# What a small helical binder needs against a DUF952 domain

The target is a DUF952 domain-containing protein from Yarrowia.

Target sequence: MIYKILESLPAEAVQNGTVNPETVLPGVPLDIQDGFIHLSTKAQLLETLNKYFSKHERVYLLAIDIPDTPGAPLTEGAVGCKPGCRLQWDFVRSRNEKFAHIYGHLTNGDISEIKELERGPDGWTLW

Starting binder: RYFRYVISLMRLMRRELRRGAREGPDGRRAYREYRAYFRRYLARLLKRASDRERRAIRAFLREFS

The two are predicted to dock like this:
């Protein structure tokens, strides 16, 4: 399971009172700027939240059913297997580890669950 | 599972709309509109849901009561 961090609920996911699996979710500004979707494993979340979301009260996590290990085989129907989408594990020098990036887009159908995470008085904690 | 996403999304959107409803009449109006849409959408899902999905949808509908 790999996660996309959002600052707000994805209002675009609901159209005409329905949740259509084919609806493309809008990119966040950093993803648009860099040309790929930034994802985090559970193990990578805490440092990312502390570095870039230290002043936010809450975030939302899109859970995506992709192995959290570089090079692990993808299951049929995974977002990295869709036409026009590619999963790539890129080395991020500042973090000294690989991060999962999606070159393409996410749809409602790619999401297994959405979670809310609230920042506590002592900082971020995970589940 | 896509279904788990739909329920979790609707649950979170209801929470946000409830917060807005406590803040004033604009938020209260938005909550009533989304509540009506969500109830109708979930009723349509019940017609096509598996037995496990039906239990989850009914549990969530009771939360709207």
């Amino acid at each position: 399971m790999i996660y996309k961090i959002l600052e707000s609920l994805p209002a675009e996911a609901v159209q005409n009172g329905t949740v259509n699996p084919e609806t493309v979710l809008p990119g966040v500004p950093l993803d648009i700027q860099d040309g790929f979707i930034h994802l985090s494993t559970k193990a990578q979340l805490l440092e990312t939240l502390n570095k870039y979301f230290s002043k936010h009260e809450r975030v939302y996590l899109l859970a995506i059913d992709i192995p959290d290990t570089p090079g692990a085989p993808l299951t049929e129907g995974a977002v990295g297997c869709k036409p026009g989408c590619r999963l790539q594990w890129d080395f991020v020098r500042s973090r000294n580890e690989k991060f999962a990036h999606i070159y393409g887009h996410l749809t409602n159908g790619d999401i297994s669950e959405i979670k809310e995470l609230e920042r506590g008085p002592d900082g971020w904690t995970l589940w | 599972r896509y279904f788990r996403y739909v329920i979790s999304l609707m649950r979170l959107m209801r929470r946000e709309l409830r917060r807005g409803a406590r803040e004033g009449p604009d938020g209260r109006r938005a909550y009533r509109e989304y509540r009506a849409y969500f109830r109708r959408y979930l009723a349509r899902l019940l017609k096509r849901a598996s037995d496990r999905e039906r239990r989850a949808i009914r549990a969530f509908l009771r939360e709207f009561s």

Every structure and every outcome below is a model's computed opinion of the interface; nothing here has been measured in a lab.

## Step 1: V6→A

Which direction does predicted binding move with V6→A? Nowhere; it stays about flat, and the starting design remains the working design. Binder residue 6 sits on the first helix and packs against target V19, in a loop. Alanine still reaches V19, with less bulk. Nearby, binder S8 exchanges a hydrogen bond to the backbone of target I114 for one to target E113, while binder R4 loses its salt bridge with E113. Since the contact with V19 survives, the smaller hydrophobic side chain is probably enough here.

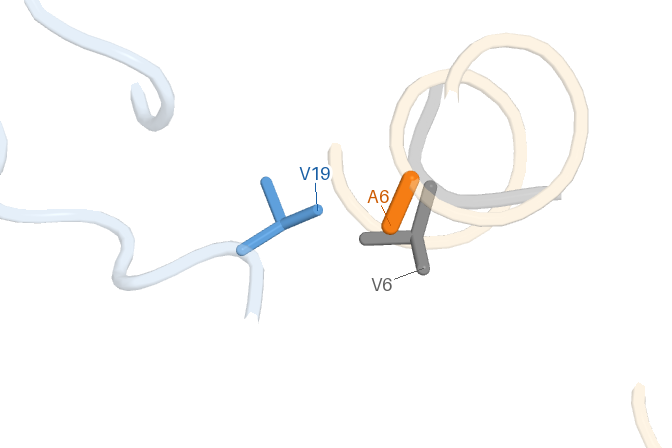
Close-up of V6→A, with the old side chain in gray, the new one in orange and target residue V19 in blue. In every panel, a dashed line is a polar contact in that particular model; the text follows the consensus of the predictions, so the two can differ.

## Step 2: S8→T/Y37→G

Will S8→T/Y37→G let the binder engage the target more strongly? Yes, more strongly, by prediction, and the pair becomes the working design. On the first helix, S8 packs on target I114 and hydrogen-bonds to its backbone; T8 keeps the packing and loses the bond. On the second helix, Y37 packs on target G17, whereas G37 has only slight contact with N16 and G17. Elsewhere, binder L9 gains V19 and binder M13 gains A11, both on the target. One possible reading is that removing the bulky ring at 37 lets the helices settle closer, but the two mutations arrive together, so neither can be credited alone.

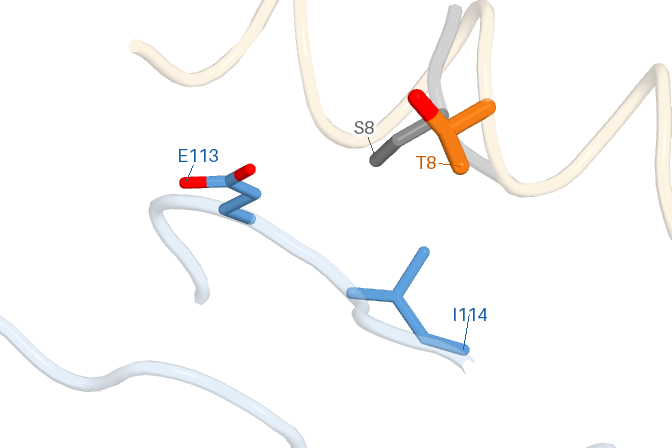
Close-up of S8→T, with target residues E113 and I114.

## Step 3: R1→L

What does R1→L do to binding? Nothing notable; predicted binding holds steady, and the working design stays as it is. R1, in the loop at the start of the binder, forms a salt bridge with target D65 and packs on target S112. L1 has only faint contact with S112 and E113, and binder R4 no longer packs on E113. Losing a salt bridge without a penalty suggests that this one, at the edge of the interface, contributes little.

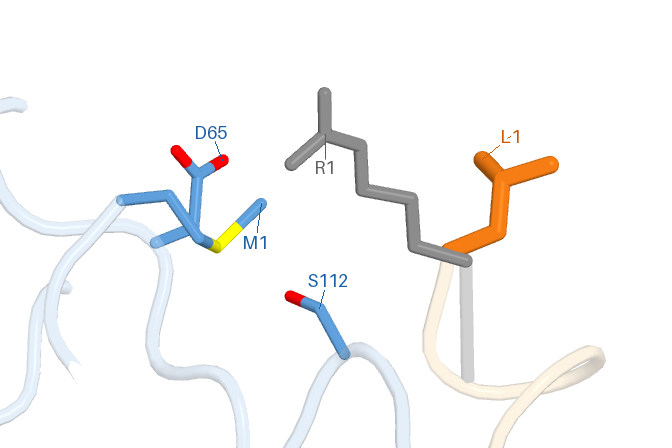
Close-up of R1→L, with target residues M1, D65 and S112.

## Step 4: Y41→F

Is there any binding benefit from Y41→F? No benefit, no harm, according to the prediction, so the working design is unchanged. Y41 lies on the second helix, packing on target T18 and V19 and hydrogen-bonding to the backbone of V19. Phenylalanine has no hydroxyl, so the bond goes, but the packing on both residues remains. The retained packing may be what keeps the result level.

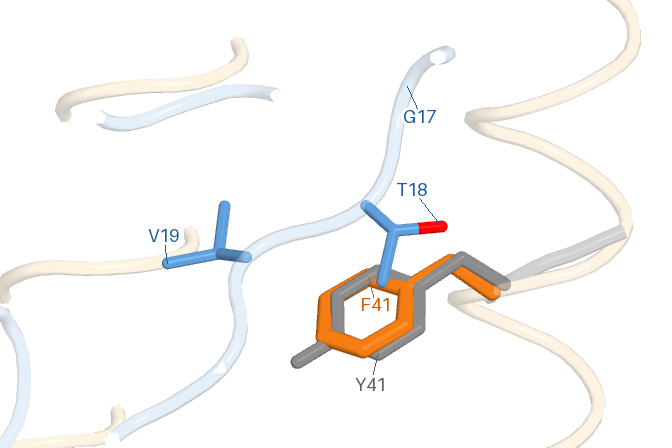
Close-up of Y41→F, with target residues G17, T18 and V19.

## Step 5: L12→N

Does L12→N bring about stronger binding than that of the working design? No, predicted binding weakens greatly, and the mutation is dropped. L12, on the first helix, packs on target L9, Y60, I114 and E116. With asparagine there, the model no longer settles on a dependable placement for the binder, so there are no new contacts to read. The likely reason is polarity: asparagine is a poor replacement for a greasy side chain surrounded by L9, Y60 and I114.

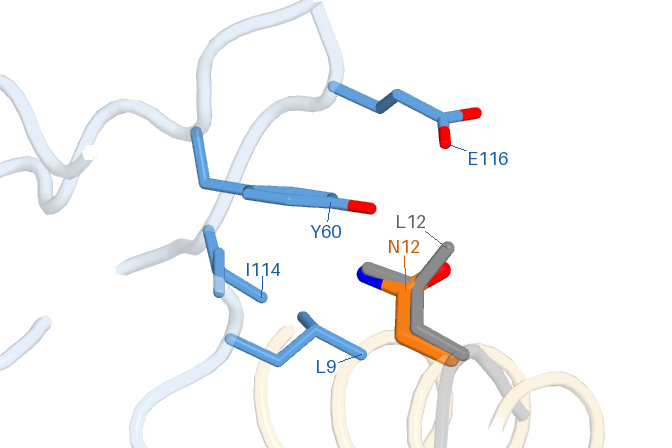
Close-up of L12→N, the variant laid onto the earlier design's pose, with target residues L9, Y60, I114 and E116.

## Step 6: G37→H

Does G37→H compromise binding relative to the working design? Yes, the prediction is that it does, and glycine stays. G37 makes only slight contact with target N16 and G17. H37 does more locally, packing on N16 and hydrogen-bonding to its backbone. Meanwhile, binder R1 loses its packing on target S112, and binder L9 loses V19. A plausible inference is that the larger side chain disturbs the fit elsewhere, costing more than its own new contacts return.

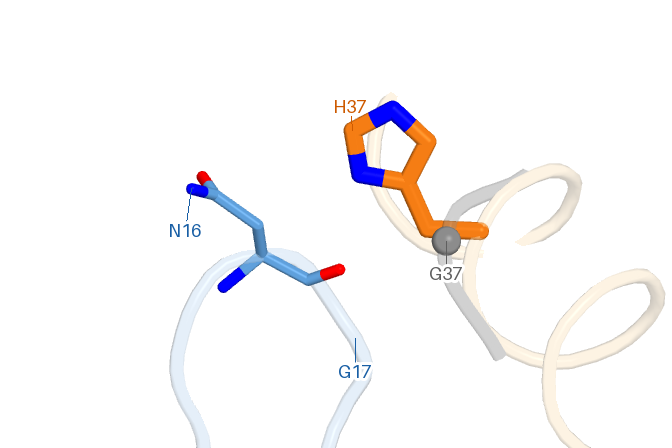
Close-up of G37→H, with target residues N16 and G17.

## Step 7: L9→W

Which direction does binding move with L9→W? Sharply downward, in the prediction, so the working design keeps its leucine. Binder L9, on the first helix, packs on target P10, V14, V19 and I114. The tryptophan variant has no binding pose the model trusts. Tryptophan is hydrophobic too, so size is the likelier problem: its large double ring may not fit where leucine does.

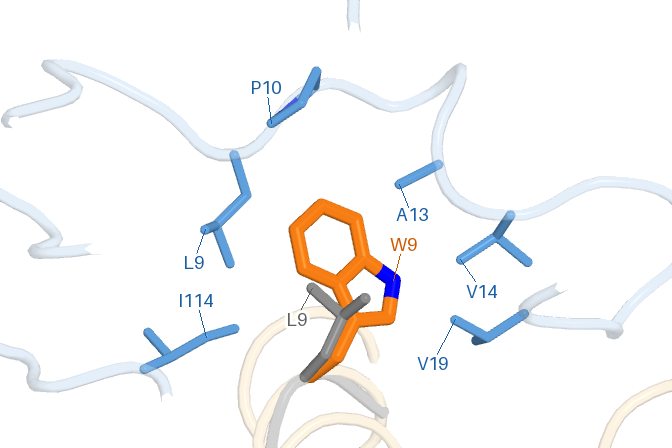
Close-up of L9→W, with target residues L9, P10, A13, V14, V19 and I114.

## Step 8: Y5→I/F38→T

Will Y5→I/F38→T let the binder engage the target more strongly? No, far less strongly, the model predicts, and neither mutation is kept. Y5, on the first helix, hydrogen-bonds to target N108 and packs on N108, I111, E113 and I114. F38, on the second helix, packs on target V14 and G17. After the change, the model finds no reliable pose. Isoleucine lacks the ring and hydroxyl of tyrosine, and threonine is smaller and more polar than phenylalanine, so either loss could matter; the step cannot say which does.

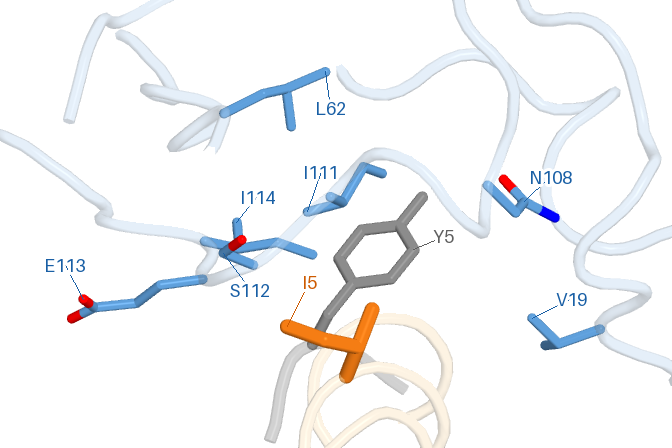
Close-up of Y5→I, with target residues V19, L62, N108, I111, S112, E113 and I114.

## Step 9: Y5→L/V6→M

What does Y5→L/V6→M do to binding? It weakens it severely, by prediction, and the working design stands. Y5 has the same role as before, bonding to target N108 and packing around it, while V6 packs on target V19. Once more the binder has no settled placement in the model. Leucine can offer neither an aromatic ring nor a hydrogen bond, which makes the loss of Y5 a reasonable suspect, though V6→M has not been separated from it.

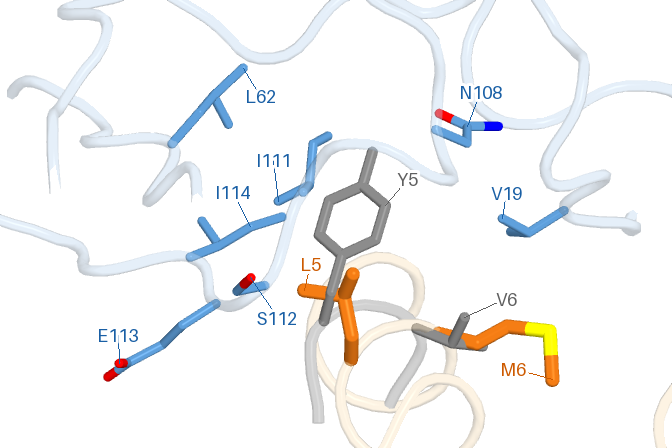
Close-up of Y5→L/V6→M, with target residues V19, L62, N108, I111, S112, E113 and I114.

## Step 10: Y41→Q

Is there any binding benefit from Y41→Q? Yes, a predicted benefit, and Q41 joins the working design. Glutamine does what tyrosine does at this spot: it packs on target T18 and V19 and hydrogen-bonds to the backbone of V19. The differences lie nearby. Binder Y34 now packs on target N16 and G17, and the backbone of binder F38 bonds to that of G17. In exchange, binder R4 loses its packing on E113 and binder E16 its packing on target L9. Perhaps the flexible, ringless side chain lets the second helix sit better against the loop; position 41's own contacts don't explain the gain.

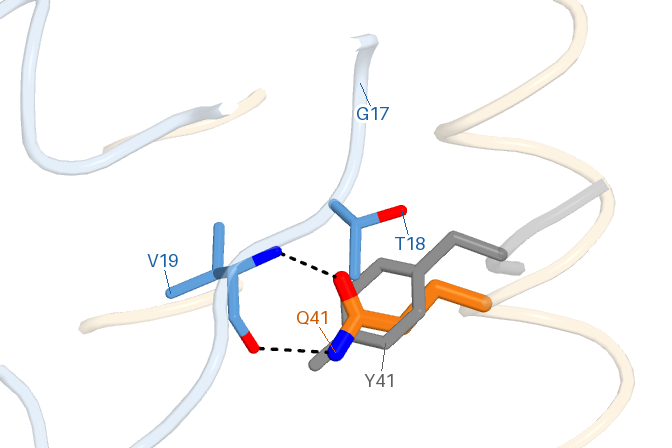
Close-up of Y41→Q, with target residues G17, T18 and V19.

## Step 11: R15→E/E33→N

Does R15→E/E33→N bring about stronger binding than that of the working design? No, predicted binding falls steeply, and both mutations are dropped. R15, on the first helix, forms a salt bridge with target E116, despite having target R58 close by with the same charge. E33, on the second helix, has only faint contact with target N16. Neither replacement holds a steady contact. Reversing the charge at 15 sets negative against negative at E116, a likely cause, but E33→N comes with it and its share is unknown.

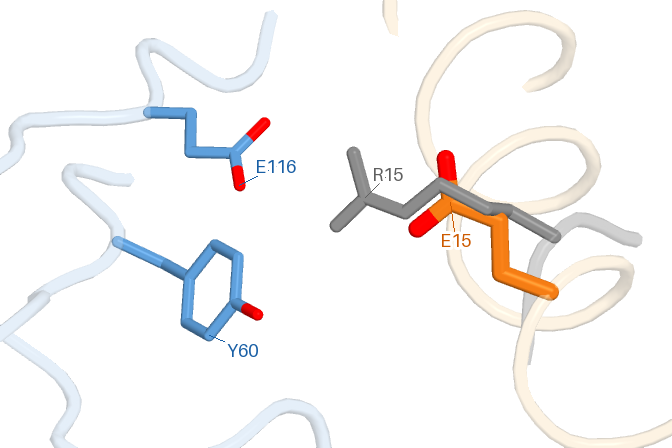
Close-up of R15→E, with target residues Y60 and E116.

## Step 12: R1→S

Does R1→S compromise binding relative to the working design? No, it's a predicted improvement, and S1 is carried forward. R1 now packs on target M1 and S112. With serine, those side-chain contacts give way to a hydrogen bond between the backbone of binder residue 1 and that of target S112, and binder Y5 also packs on S112. The bond doesn't involve the serine side chain itself, so the help may come from small size, which could let the chain's end approach the strand.

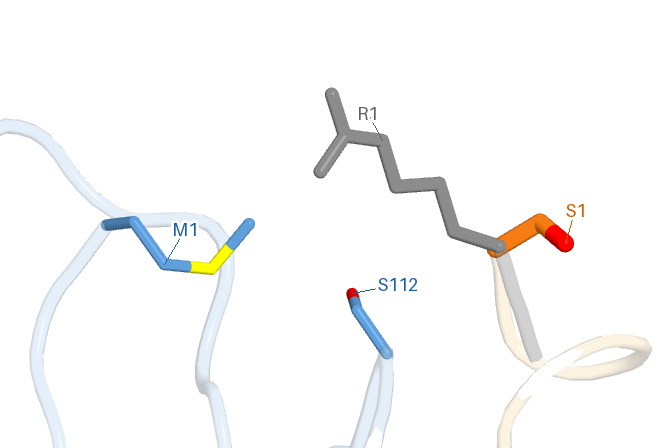
Close-up of R1→S, with target residues M1 and S112.

## Step 13: L9→F/G37→A

Which direction does binding move with L9→F/G37→A? Downward, by prediction, so the working design is unchanged. F9 touches more than leucine did, adding target L9 and A13 to P10, V14, V19 and I114. A37 packs on target G17, where glycine had only slight contact. But binder Y34 loses its hydrogen bond to the backbone of target V14 and its packing on N16 and G17. Added bulk at one or both positions may push Y34 out of place; the pair doesn't reveal which.

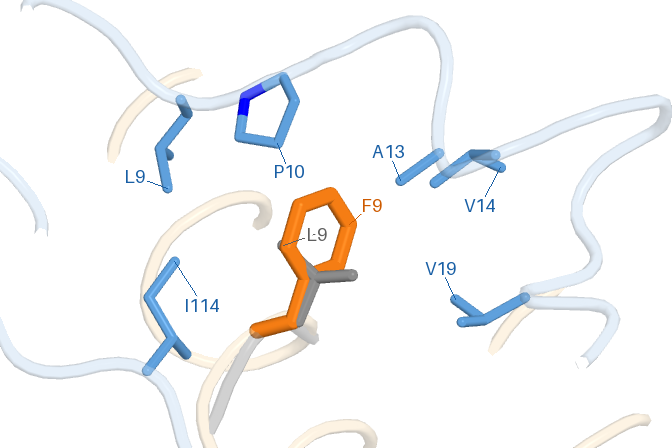
Close-up of L9→F, with target residues L9, P10, A13, V14, V19 and I114.

## Step 14: L12→A

Will L12→A let the binder engage the target more strongly? No, less strongly, the model predicts, and leucine stays. L12 packs on target L9, Y60, I114 and E116; A12 retains only a faint touch on L9. Binder Y5 also loses its packing on S112 and E113. Alanine is hydrophobic but short, so the probable cause is a poorly filled space.

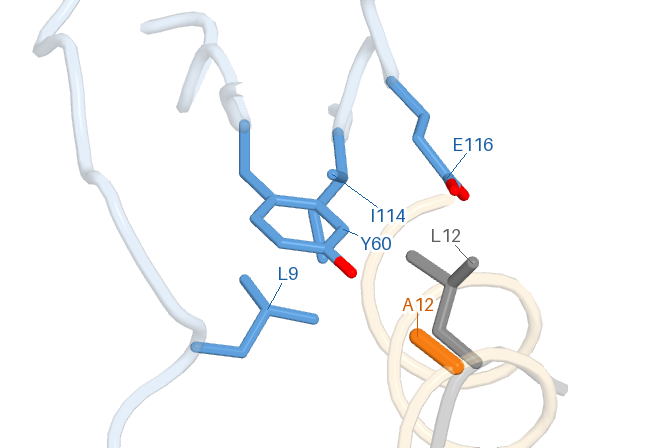
Close-up of L12→A, with target residues L9, Y60, I114 and E116.

## Step 15: G24→S

What does G24→S do to binding? Nothing notable; predicted binding holds steady, and the working design remains. Residue 24 is in a binder loop and has no steady contact with the target, either as glycine or as serine. A small change away from the interface probably has little to act on.

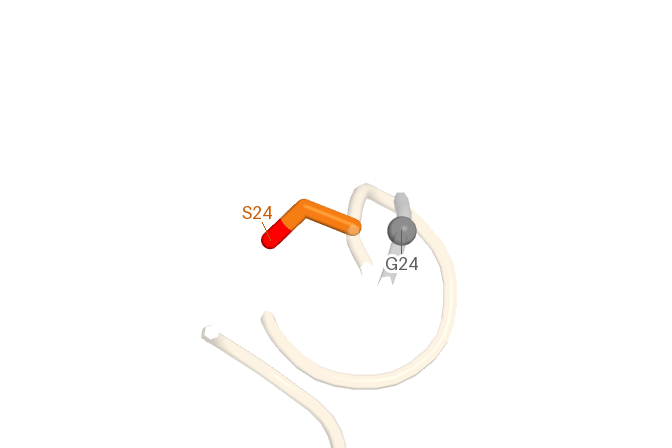
Close-up of G24→S, where no target residue is close enough to be drawn.

## Step 16: M13→E

Is there any binding benefit from M13→E? None; the prediction makes it a liability, and methionine stays. M13, on the first helix, packs on target L9, A11 and V14. E13 keeps only V14, and binder Y34 loses its hydrogen bond to the backbone of V14. A negative charge is likely a poor match for this hydrophobic patch.

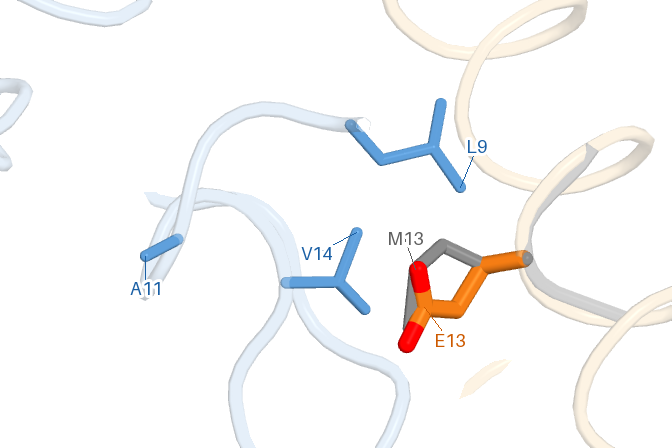
Close-up of M13→E, with target residues L9, A11 and V14.

## Step 17: Y2→F/V6→A

Does Y2→F/V6→A bring about stronger binding than that of the working design? No, predicted binding weakens, and the pair is dropped. Y2, on the first helix, packs on target P21, N108 and G109; F2 keeps all three and adds V19. A6 still packs on V19, as valine does. On paper nothing is lost, so the contacts don't explain the decline, and the step doesn't show which mutation is responsible.

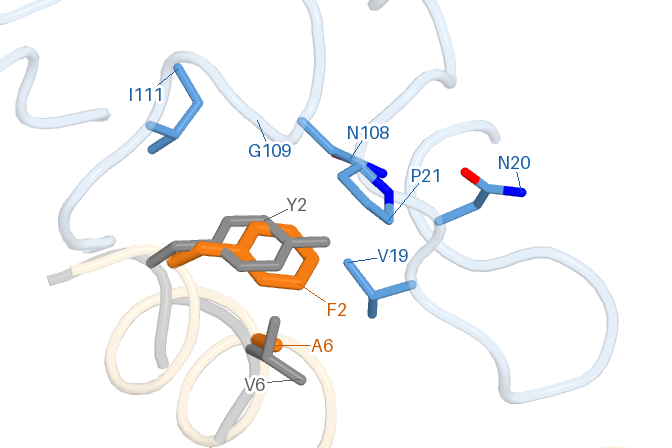
Close-up of Y2→F/V6→A, with target residues V19, N20, P21, N108, G109 and I111.

## Step 18: L12→F/E16→D

Does L12→F/E16→D compromise binding relative to the working design? Yes, by prediction it does, and neither mutation is kept. F12 packs on the same target residues as leucine: L9, Y60, I114 and E116. E16 touches target L9 and Y60 only lightly, and D16 loses even that. Around them, binder L9 loses P10, and binder M13 loses L9 and A11. The bulkier ring at 12 may displace these neighbors, but E16→D can't be ruled out.

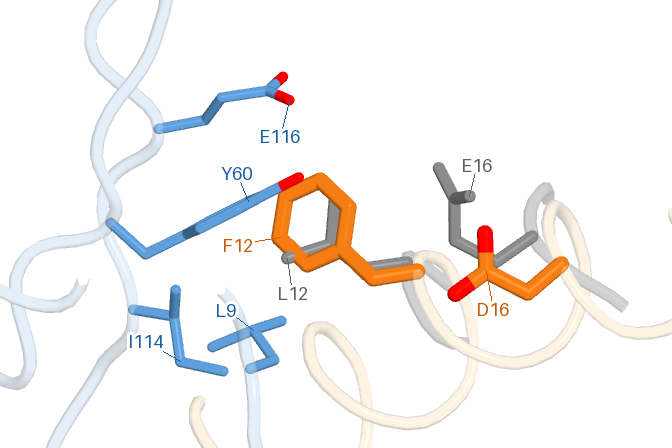
Close-up of L12→F/E16→D, with target residues L9, Y60, I114 and E116.

## Where the design ends up

The best design overall is the one reached with R1→S. It combines R1→S/S8→T/Y37→G/Y41→Q, and its predicted binding is far stronger than the starting design's.

Best binder: SYFRYVITLMRLMRRELRRGAREGPDGRRAYREYRAGFRRQLARLLKRASDRERRAIRAFLREFS

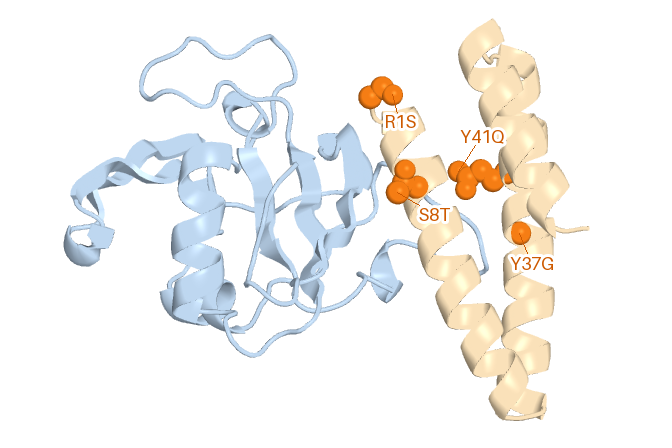
The whole final complex, with the target in pale blue, the binder in pale orange and the side chains that differ from the start as orange spheres.

## What this target wants from a binder

The predictions favor a first helix with a well-fitted hydrophobic face. Position 12 carries much of it, against target L9, Y60 and I114: leucine does best, asparagine fails badly, alanine falls short, and phenylalanine does no better in the one pair that includes it. Position 9 also favors leucine; tryptophan is far worse, and phenylalanine loses ground alongside G37→A. Position 13 wants an uncharged, hydrophobic side chain such as methionine.

Tyrosine looks valuable at position 5, where it meets target N108 and the neighboring strand, although both replacements were tried with a partner. Position 15 appears to want a positive charge facing target E116, with the same caution. Position 6 tolerates alanine in the starting design, but its later pairings leave its needs unclear.

On the second helix, position 41 favors glutamine, and position 37 seems to prefer glycine to bulk, leaving Y34 and F38 to meet the loop around V14 and G17. At position 1, small serine is predicted to beat both arginine and leucine.

What to avoid is polarity or negative charge in the greasy patch, oversized rings where leucine fits, and judging a mutation only by the contacts it adds: H37 gains some, and the design still slips.